# Nanobody substitutions against a pantetheine-phosphate adenylyltransferase

A helix-borne tryptophan is the landmark of this site on pantetheine-phosphate adenylyltransferase from Holdemania massiliensis, an enzyme of coenzyme A biosynthesis. The binder is a 112-residue nanobody. All structures and binding effects described here are predicted by computer, and none has been measured.

Target sequence: MKVVIPDAFDPLTWMHMDLIHRTVQIAEEVVLLVMENSALSDWFTIDQRIQIIRDNFPQCNTLQIQSGTGLIVDCVKAMNISVIIRPLTERNCLQSELKQASVNAVLEDQIETLFLPIRPEYAFIDSEAAKQVALFDGELSYFVPPSVLLPLKHKAESLKYLIRRETG

Starting nanobody: EVQLVESGGGLVQAGGSLRLSCVASGITKNSFNMAWYRQPPGNERDWVATIFYDLIFYADSVKGRFTVSRDNAKNTLYLQMNSLEPEDTATYYCWDFKNAIWGQGTLVTVSS

Modelled complex:
């Protein structure tokens, strides 16, 4: 079975690590689809995000990484894949996830969405929480794998510096 | 109650080796995400290595010299430290992500 995990991965967190690791145990091929949102809101470039993921899964032949923009279903169809994997976490309201899955199925009736419940210890973790902790100089090890610590800290410092210059 | 106890620290000459142990008690299943950190005297805690399922990650400063392993039957995480340098002097801590707990630490002193 070939599956796709679409996400911004901006940045990769322990929640993503749990999702990816468990998905590669059950699927023959896993494509991580790194979605571009907005240059203004994204902290890391697509290339930086891809490299961070590769650094965390260096010897995983099951795992492929691609980037995409626009509608997820168009990207997934172009890859000739029919299964989207989505995490279920405390931050992912089931009703909202089912609505998105229904919209995708209306747009492409051959595409199915499967949900993977995230382990409780990672369920409160997302990229936006990691960014906020970084901006307030909090402990990042609870949110992101070690390879993300310095890049995330550096990016947060850069953004705080630019804010000070803009307001000063 | 889950507790982590580090041991194996001591005084060693530069170039020497030590093996640290972190024994977990009160755990009914092995944790998938554990790490070694160290705190040099008068400095902040630094990340050393992490084990996540079957993946092992090392800080650049220890890569090639330190090795993490795990004995699931004994609920024990190991840190094998070779080619020790004075800069490796620190209190070494074991950390368990699942329970969000630290051990008490074991002191490693590397003399020149």
């Amino acid at each position: 079975m070939k599956v796709v995990i679409p996400d911004a991965f901006d940045p990769l967190t322990w929640m993503h690590m749990d999702l990816i690791h468990r998905t590669v145990q059950i699927a023959e091929e896993v494509v991580l689809l790194v979605m571009e949102n907005s240059a203004l809101s994204d902290w890391f470039t697509i290339d930086q995000r891809i490299q961070i993921i590769r650094d965390n899964f260096p010897q995983c032949n099951t795992l492929q990484i691609q980037s995409g923009t626009g509608l997820i279903v168009d990207c997934v169809k172009a890859m000739n894949i029919s299964v989207i994997i989505r995490p279920l976490t405390e931050r992912n309201c089931l009703q909202s996830e089912l609505k998105q899955a229904s919209v995708n199925a209306v747009l492409e009736d051959q595409i199915e969405t499967l949900f993977l419940p995230i382990r409780p210890e990672y369920a409160f973790i997302d990229s936006e929480a990691a960014k906020q902790v970084a901006l307030f100089d909090g402990e990042l090890s609870y949110f992101v794998p070690p390879s993300v610590l310095l890049p995330l800290k550096h990016k947060a410092e850069s953004l705080k510096y630019l804010i000070r210059r803009e307001t000063g | 109650e889950v507790q982590l106890v580090e041991s194996g620290g001591g005084l060693v000459q530069a170039g020497g080796s030590l093996r640290l142990s972190c024994v977990a008690s009160g755990i009914t299943k092995n944790s998938f995400n554990m790490a070694w950190y160290r705190q040099p005297p008068g400095n902040e805690r630094d990340w050393v290595a992490t084990i996540f399922y079957d993946l092992i990650f090392y800080a650049d400063s220890v890569k090639g010299r330190f090795t993490v392993s795990r004995d699931n039957a004994k609920n024990t995480l190991y840190l094998q430290m070779n080619s020790l340098e004075p800069e490796d002097t620190a209190t070494y801590y074991c950390w368990d992500f699942k329970n969000a707990i630290w051990g008490q630490g074991t002191l490693v002193t590397v003399s020149s």

Numbering runs sequentially along each chain, without an antibody numbering scheme. The landmark is target W14, which the starting nanobody meets with N33 in CDR1, F52 in CDR2 and F97 in CDR3. Each round makes one substitution in the parent sequence, meaning the best design so far, and is judged against it.

## Round 1: F52H

F52H is expected to hurt badly. In CDR2, the phenylalanine lies against target W14, M17 and H21, a largely nonpolar surface. Histidine keeps a ring but is smaller and more polar, which probably suits that surface poorly. The variant has no reliable modelled pose, so its contacts are unknown.

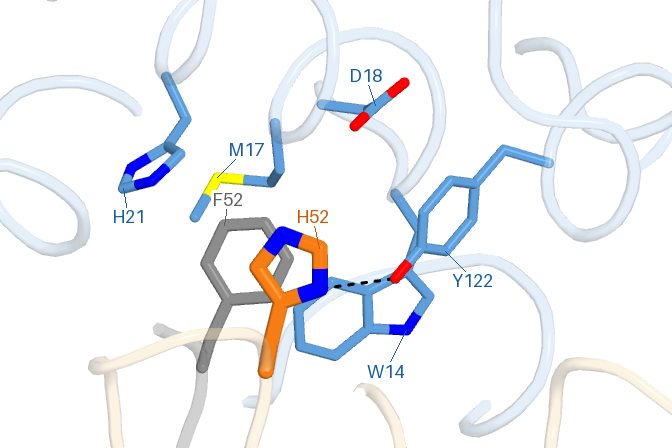
F52H near target W14, M17, D18, H21 and Y122, with the old side chain gray, the new one orange and target residues blue. Each close-up shows one of several predicted models, with close polar atoms joined by dashes; only those that persist from model to model count as bonds in the text.

## Round 2: F97W

Substituting F97W in CDR3 is expected to hurt. Phenylalanine touches target W14, E121, Y122, I125 and Y142. Tryptophan keeps them all and adds a hydrogen bond to the Y142 backbone, so the contacts do not explain the setback. F97 stays in the parent sequence.

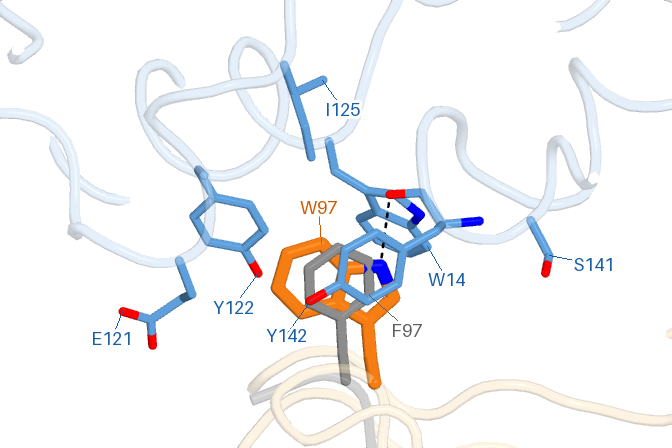
F97W among target W14, E121, Y122, I125, S141 and Y142.

## Round 3: F57P

F57P is also expected to hurt. The nanobody's F57, in CDR2, rests on target N56, whereas proline only grazes target D55, N56 and P58. Losing the broad ring is a likely cause, and proline's constraint on the backbone may add to it.

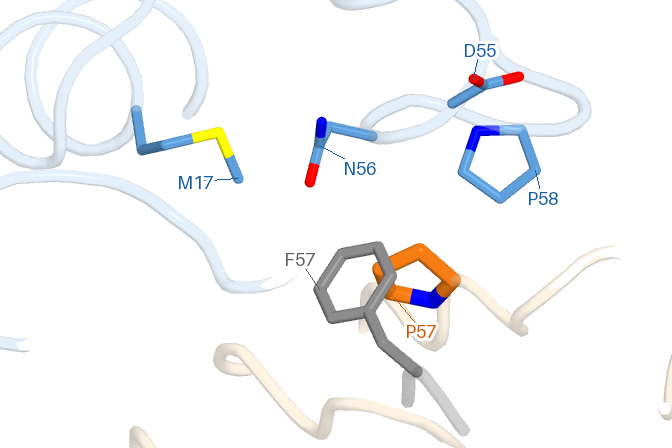
Nanobody F57P beside target M17, D55, N56 and P58.

## Round 4: L55W

L55W is expected to help, and it enters the parent sequence. The CDR2 leucine touches only the target's F57, while tryptophan also reaches target M17 and H21. Its large indole ring plausibly covers helix surface that leucine leaves open.

Elsewhere, nanobody Y37 gains a hydrogen bond to target S141, and F52 picks up target D18 and Y122. The nanobody's F32, N33 and F97 lose their packing on target R119, W14 and Y142, respectively.

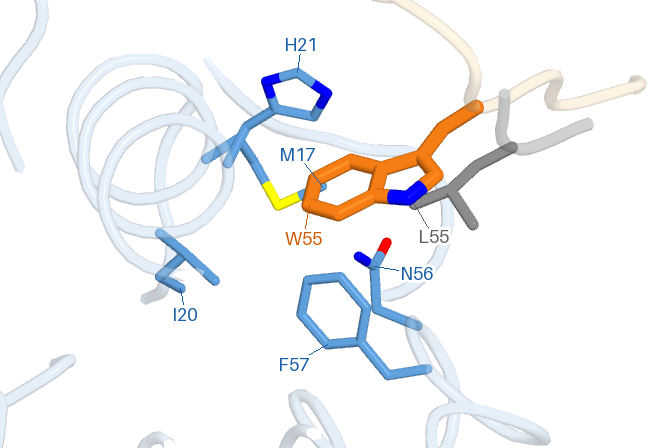
L55W with target M17, I20, H21, N56 and F57.

## Round 5: Y53L

Y53L is expected to hurt severely. In the parent sequence, this CDR2 tyrosine hydrogen-bonds to target D18 and R119 and leans on H21 and R119. Leucine has neither the flat ring nor the hydroxyl that seem to suit this charged patch. No trustworthy pose emerges for the variant.

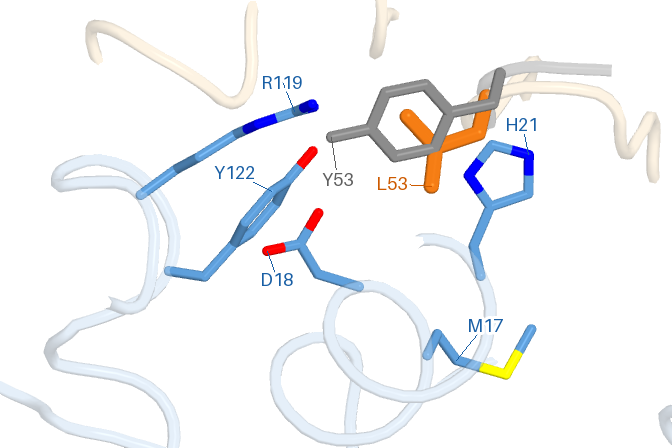
Y53L near target M17, D18, H21, R119 and Y122.

## Round 6: N33Q

N33Q is expected to make little difference, so N33 stays. The CDR1 asparagine touches and hydrogen-bonds to target Y122. Glutamine keeps the bond and packs against target W14 instead, while nanobody F97 trades W14 for target E121 and I125. A slightly longer amide apparently does the same job.

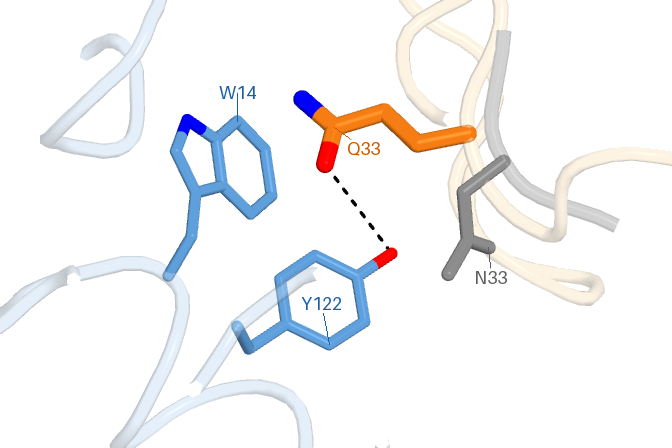
N33Q beside target W14 and Y122.

## Round 7: N33V

With N33V, the substitution is expected to hurt a great deal. Valine touches target W14, but its side chain cannot hydrogen-bond to Y122. Other packing shifts, and the bond from nanobody Y37 to target S141 disappears. Since both amides keep the Y122 bond and fare alike, that polar link is probably what matters here.

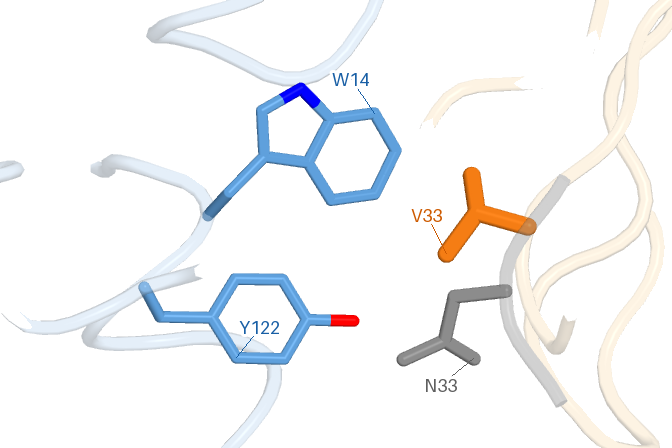
N33V next to target W14 and Y122.

## Round 8: F52L

F52L is expected to hurt heavily. Phenylalanine now contacts target W14, M17, D18 and Y122, and with leucine the complex cannot be modelled with confidence. Taken with histidine, this suggests that neither a ring nor hydrophobicity is enough alone. Phenylalanine supplies both.

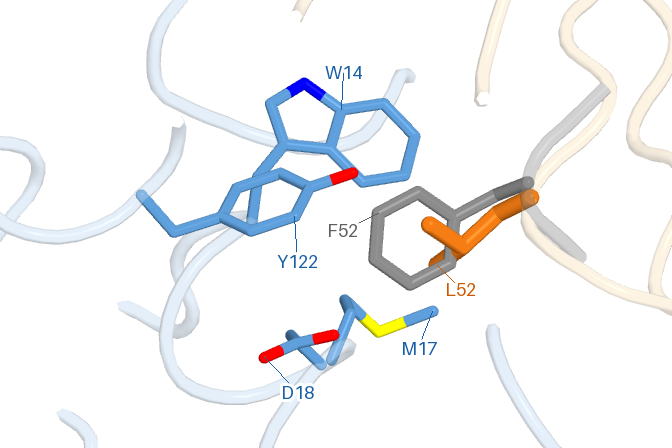
F52L among target W14, M17, D18 and Y122.

## Round 9: Y53G

Y53G is expected to hurt sharply. Removing the side chain gives up the hydrogen bonds to target D18 and R119 and leaves only a faint contact with H21. Glycine may also loosen the loop. As with leucine, the result points to tyrosine's pairing of ring and hydroxyl, though neither variant separates the two.

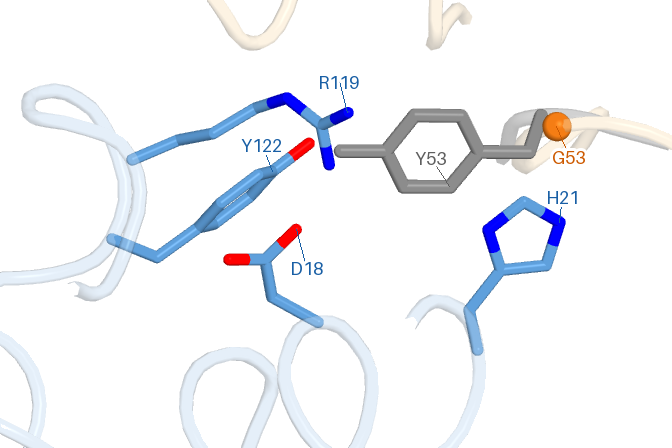
Y53G with target D18, H21, R119 and Y122.

## Round 10: W55E

W55E is expected to hurt by a wide margin. Where tryptophan covers target M17, H21 and F57, glutamate just brushes M17 and N56. The neighboring nanobody D54 loses its hydrogen bond to target H21, and the nanobody's F57 comes off target M17. A carboxylate is likely a poor match for this mostly nonpolar patch.

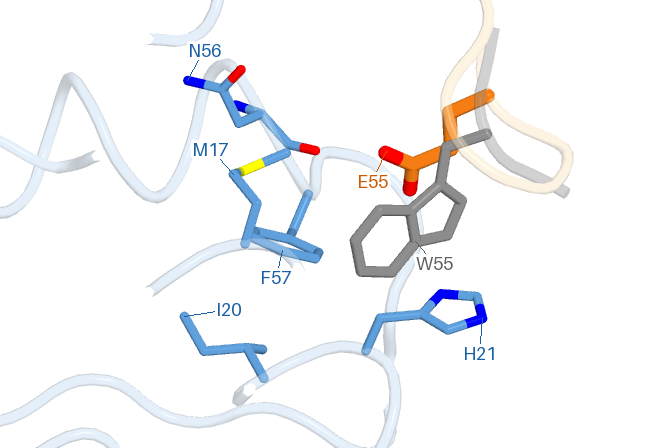
W55E near target M17, I20, H21, N56 and F57.

## Round 11: W55Y

W55Y is likewise expected to hurt greatly. Tyrosine retains the contact with the target's F57 but misses M17 and H21, and nanobody D54 again loses its bond to target H21. Being aromatic is apparently insufficient: of the residues tried here, only tryptophan spans the patch.

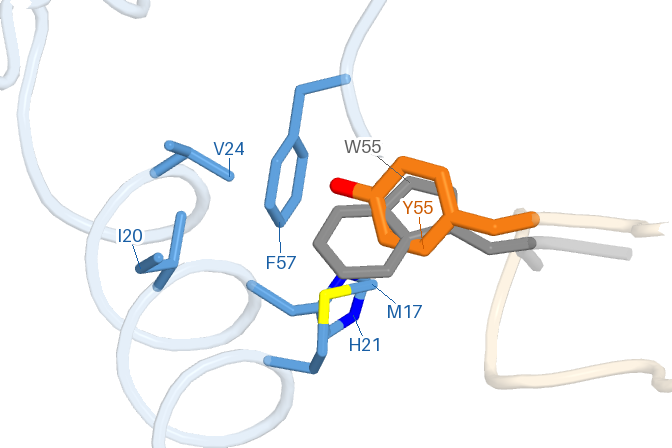
W55Y beside target M17, I20, H21, V24 and F57.

## Round 12: T50M

T50M is expected neither to help nor to hurt appreciably, and T50 is kept. The CDR2 threonine touches target W14, and methionine extends to P146 as well. Packing shifts nearby, while nanobody Y37 and Y53 lose hydrogen bonds to target S141 and D18, respectively. The gains and losses may simply cancel.

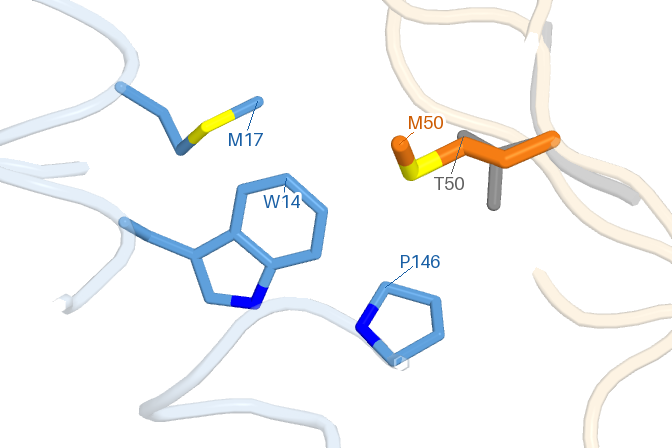
T50M with target W14, M17 and P146, showing the old binder laid onto the new pose.

## Round 13: F97R

F97R is expected to help and is carried forward alongside W55. In the parent sequence, phenylalanine rests on target W14 and Y122. Arginine lies against Y122 and Y142 and hydrogen-bonds to the backbones of E121 and Y142. Its long, flexible chain can pack between rings while its tip donates to backbone carbonyls. Tryptophan bonded only to Y142, so linking both stretches of backbone may be the advantage.

Framework E44 also gains a salt bridge to target K153, although nanobody Y37 loses its bond to target S141.

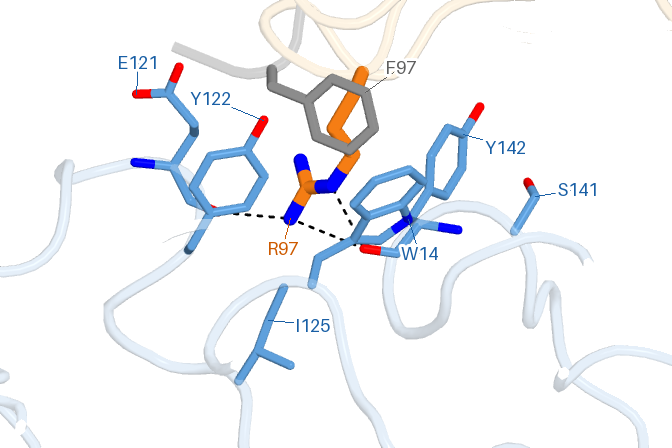
F97R among target W14, E121, Y122, I125, S141 and Y142.

## Round 14: T50K

T50K is expected to hurt. Threonine by now only skims target W14 and P146, while lysine packs on P146 and hydrogen-bonds to N56. New framework contacts appear, but nanobody W55 loses target I20 and the nanobody's F57 loses target M17. Since methionine is tolerated, the trouble may be charge, or the disturbed CDR2 packing, more than length.

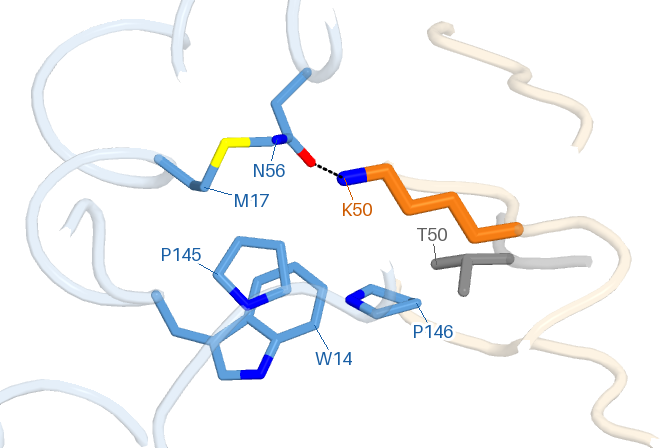
T50K near target W14, M17, N56, P145 and P146.

## Round 15: F52E

F52E is expected to hurt considerably. Phenylalanine contacts target W14, M17 and H21, whereas glutamate keeps only W14 of these and turns to Y122, forming a hydrogen bond. Nanobody N33 loses its own bond to Y122, and Y53 moves from target H21 to E121 and Y122. This rearrangement fits the idea that position 52 needs a nonpolar ring to seat the loop.

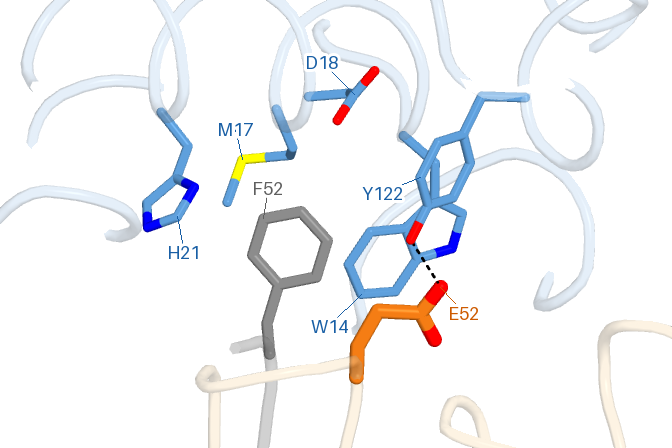
F52E with target W14, M17, D18, H21 and Y122.

## Round 16: D54Q

Changing CDR2 with D54Q is expected to hurt. Both side chains hydrogen-bond to target H21, but with glutamine the adjacent nanobody W55 loses target M17 and I20. The shorter, charged aspartate may hold the loop in a shape that places the tryptophan better.

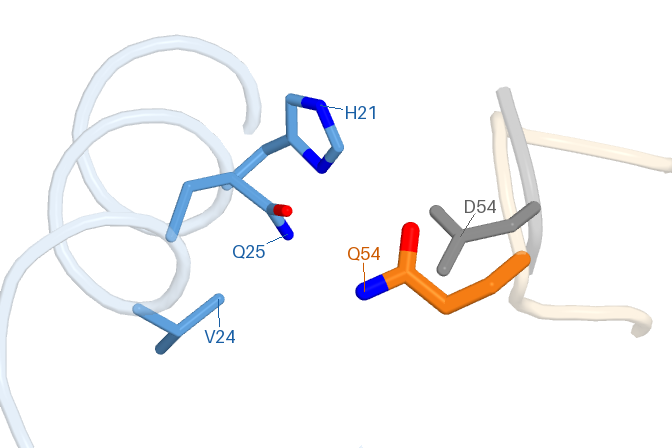
D54Q beside target H21, V24 and Q25.

## Round 17: R97I

R97I is expected to hurt markedly. Isoleucine touches target W14, Y122 and Y142 but cannot make arginine's hydrogen bonds to the E121 and Y142 backbones. Nanobody W95 and A100 also lose bonds to target S141 and Y142, respectively, and new packing by nanobody F32 does not compensate. Arginine's bonds plausibly help anchor the rest of CDR3.

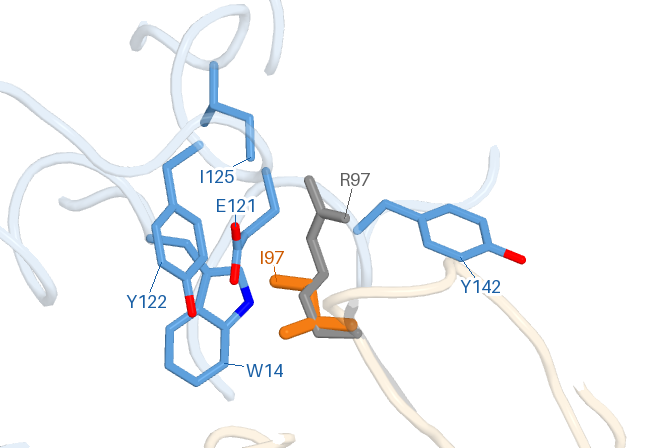
R97I among target W14, E121, Y122, I125 and Y142.

## The resulting design

The best design overall is L55W+F97R. It is predicted to be far better than the starting nanobody, and its interface is modelled with confidence.

Final nanobody: EVQLVESGGGLVQAGGSLRLSCVASGITKNSFNMAWYRQPPGNERDWVATIFYDWIFYADSVKGRFTVSRDNAKNTLYLQMNSLEPEDTATYYCWDRKNAIWGQGTLVTVSS

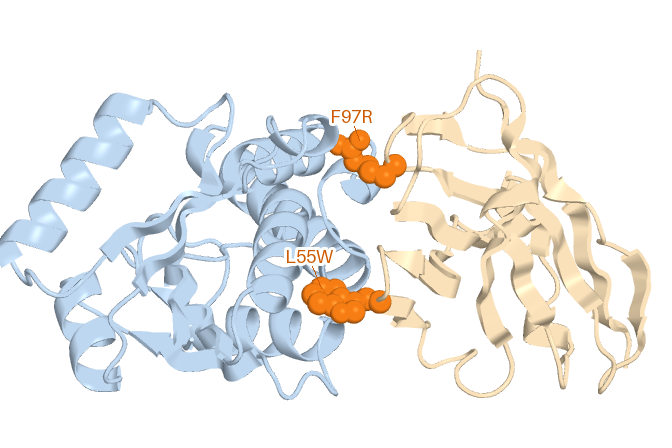
The whole final complex, with the target pale blue, the binder pale orange and the side chains that differ from the start as orange spheres.

## What this target wants from a binder

Along the helix bearing target W14, the predictions favor aromatic coverage from CDR2. That means phenylalanine at 52 against target W14, M17 and H21, and tryptophan at 55 across target M17, I20, H21, V24 and F57. The nanobody's own F57, on target M17 and N56, is preferred to proline.

Around that core, they favor well-placed polar groups: tyrosine at 53 for target R119, aspartate at 54 for target H21, and an amide at 33 for target Y122. At 97, arginine does best, linking the backbones of target E121 and Y142. Nanobody W95, A100 and W102 also meet target Y142, and framework Y37, E44 and W47 reach target L149, K153 and P146, respectively, though none of these positions is varied.

The predictions argue against smaller or charged replacements at 52 and 55, stripping the tyrosine from 53, glutamine at 54, valine at 33, and isoleucine or tryptophan at 97. Position 50 tolerates methionine but disfavors lysine. A new hydrogen bond is not enough by itself, since F97W, T50K and F52E each make one and are all expected to hurt.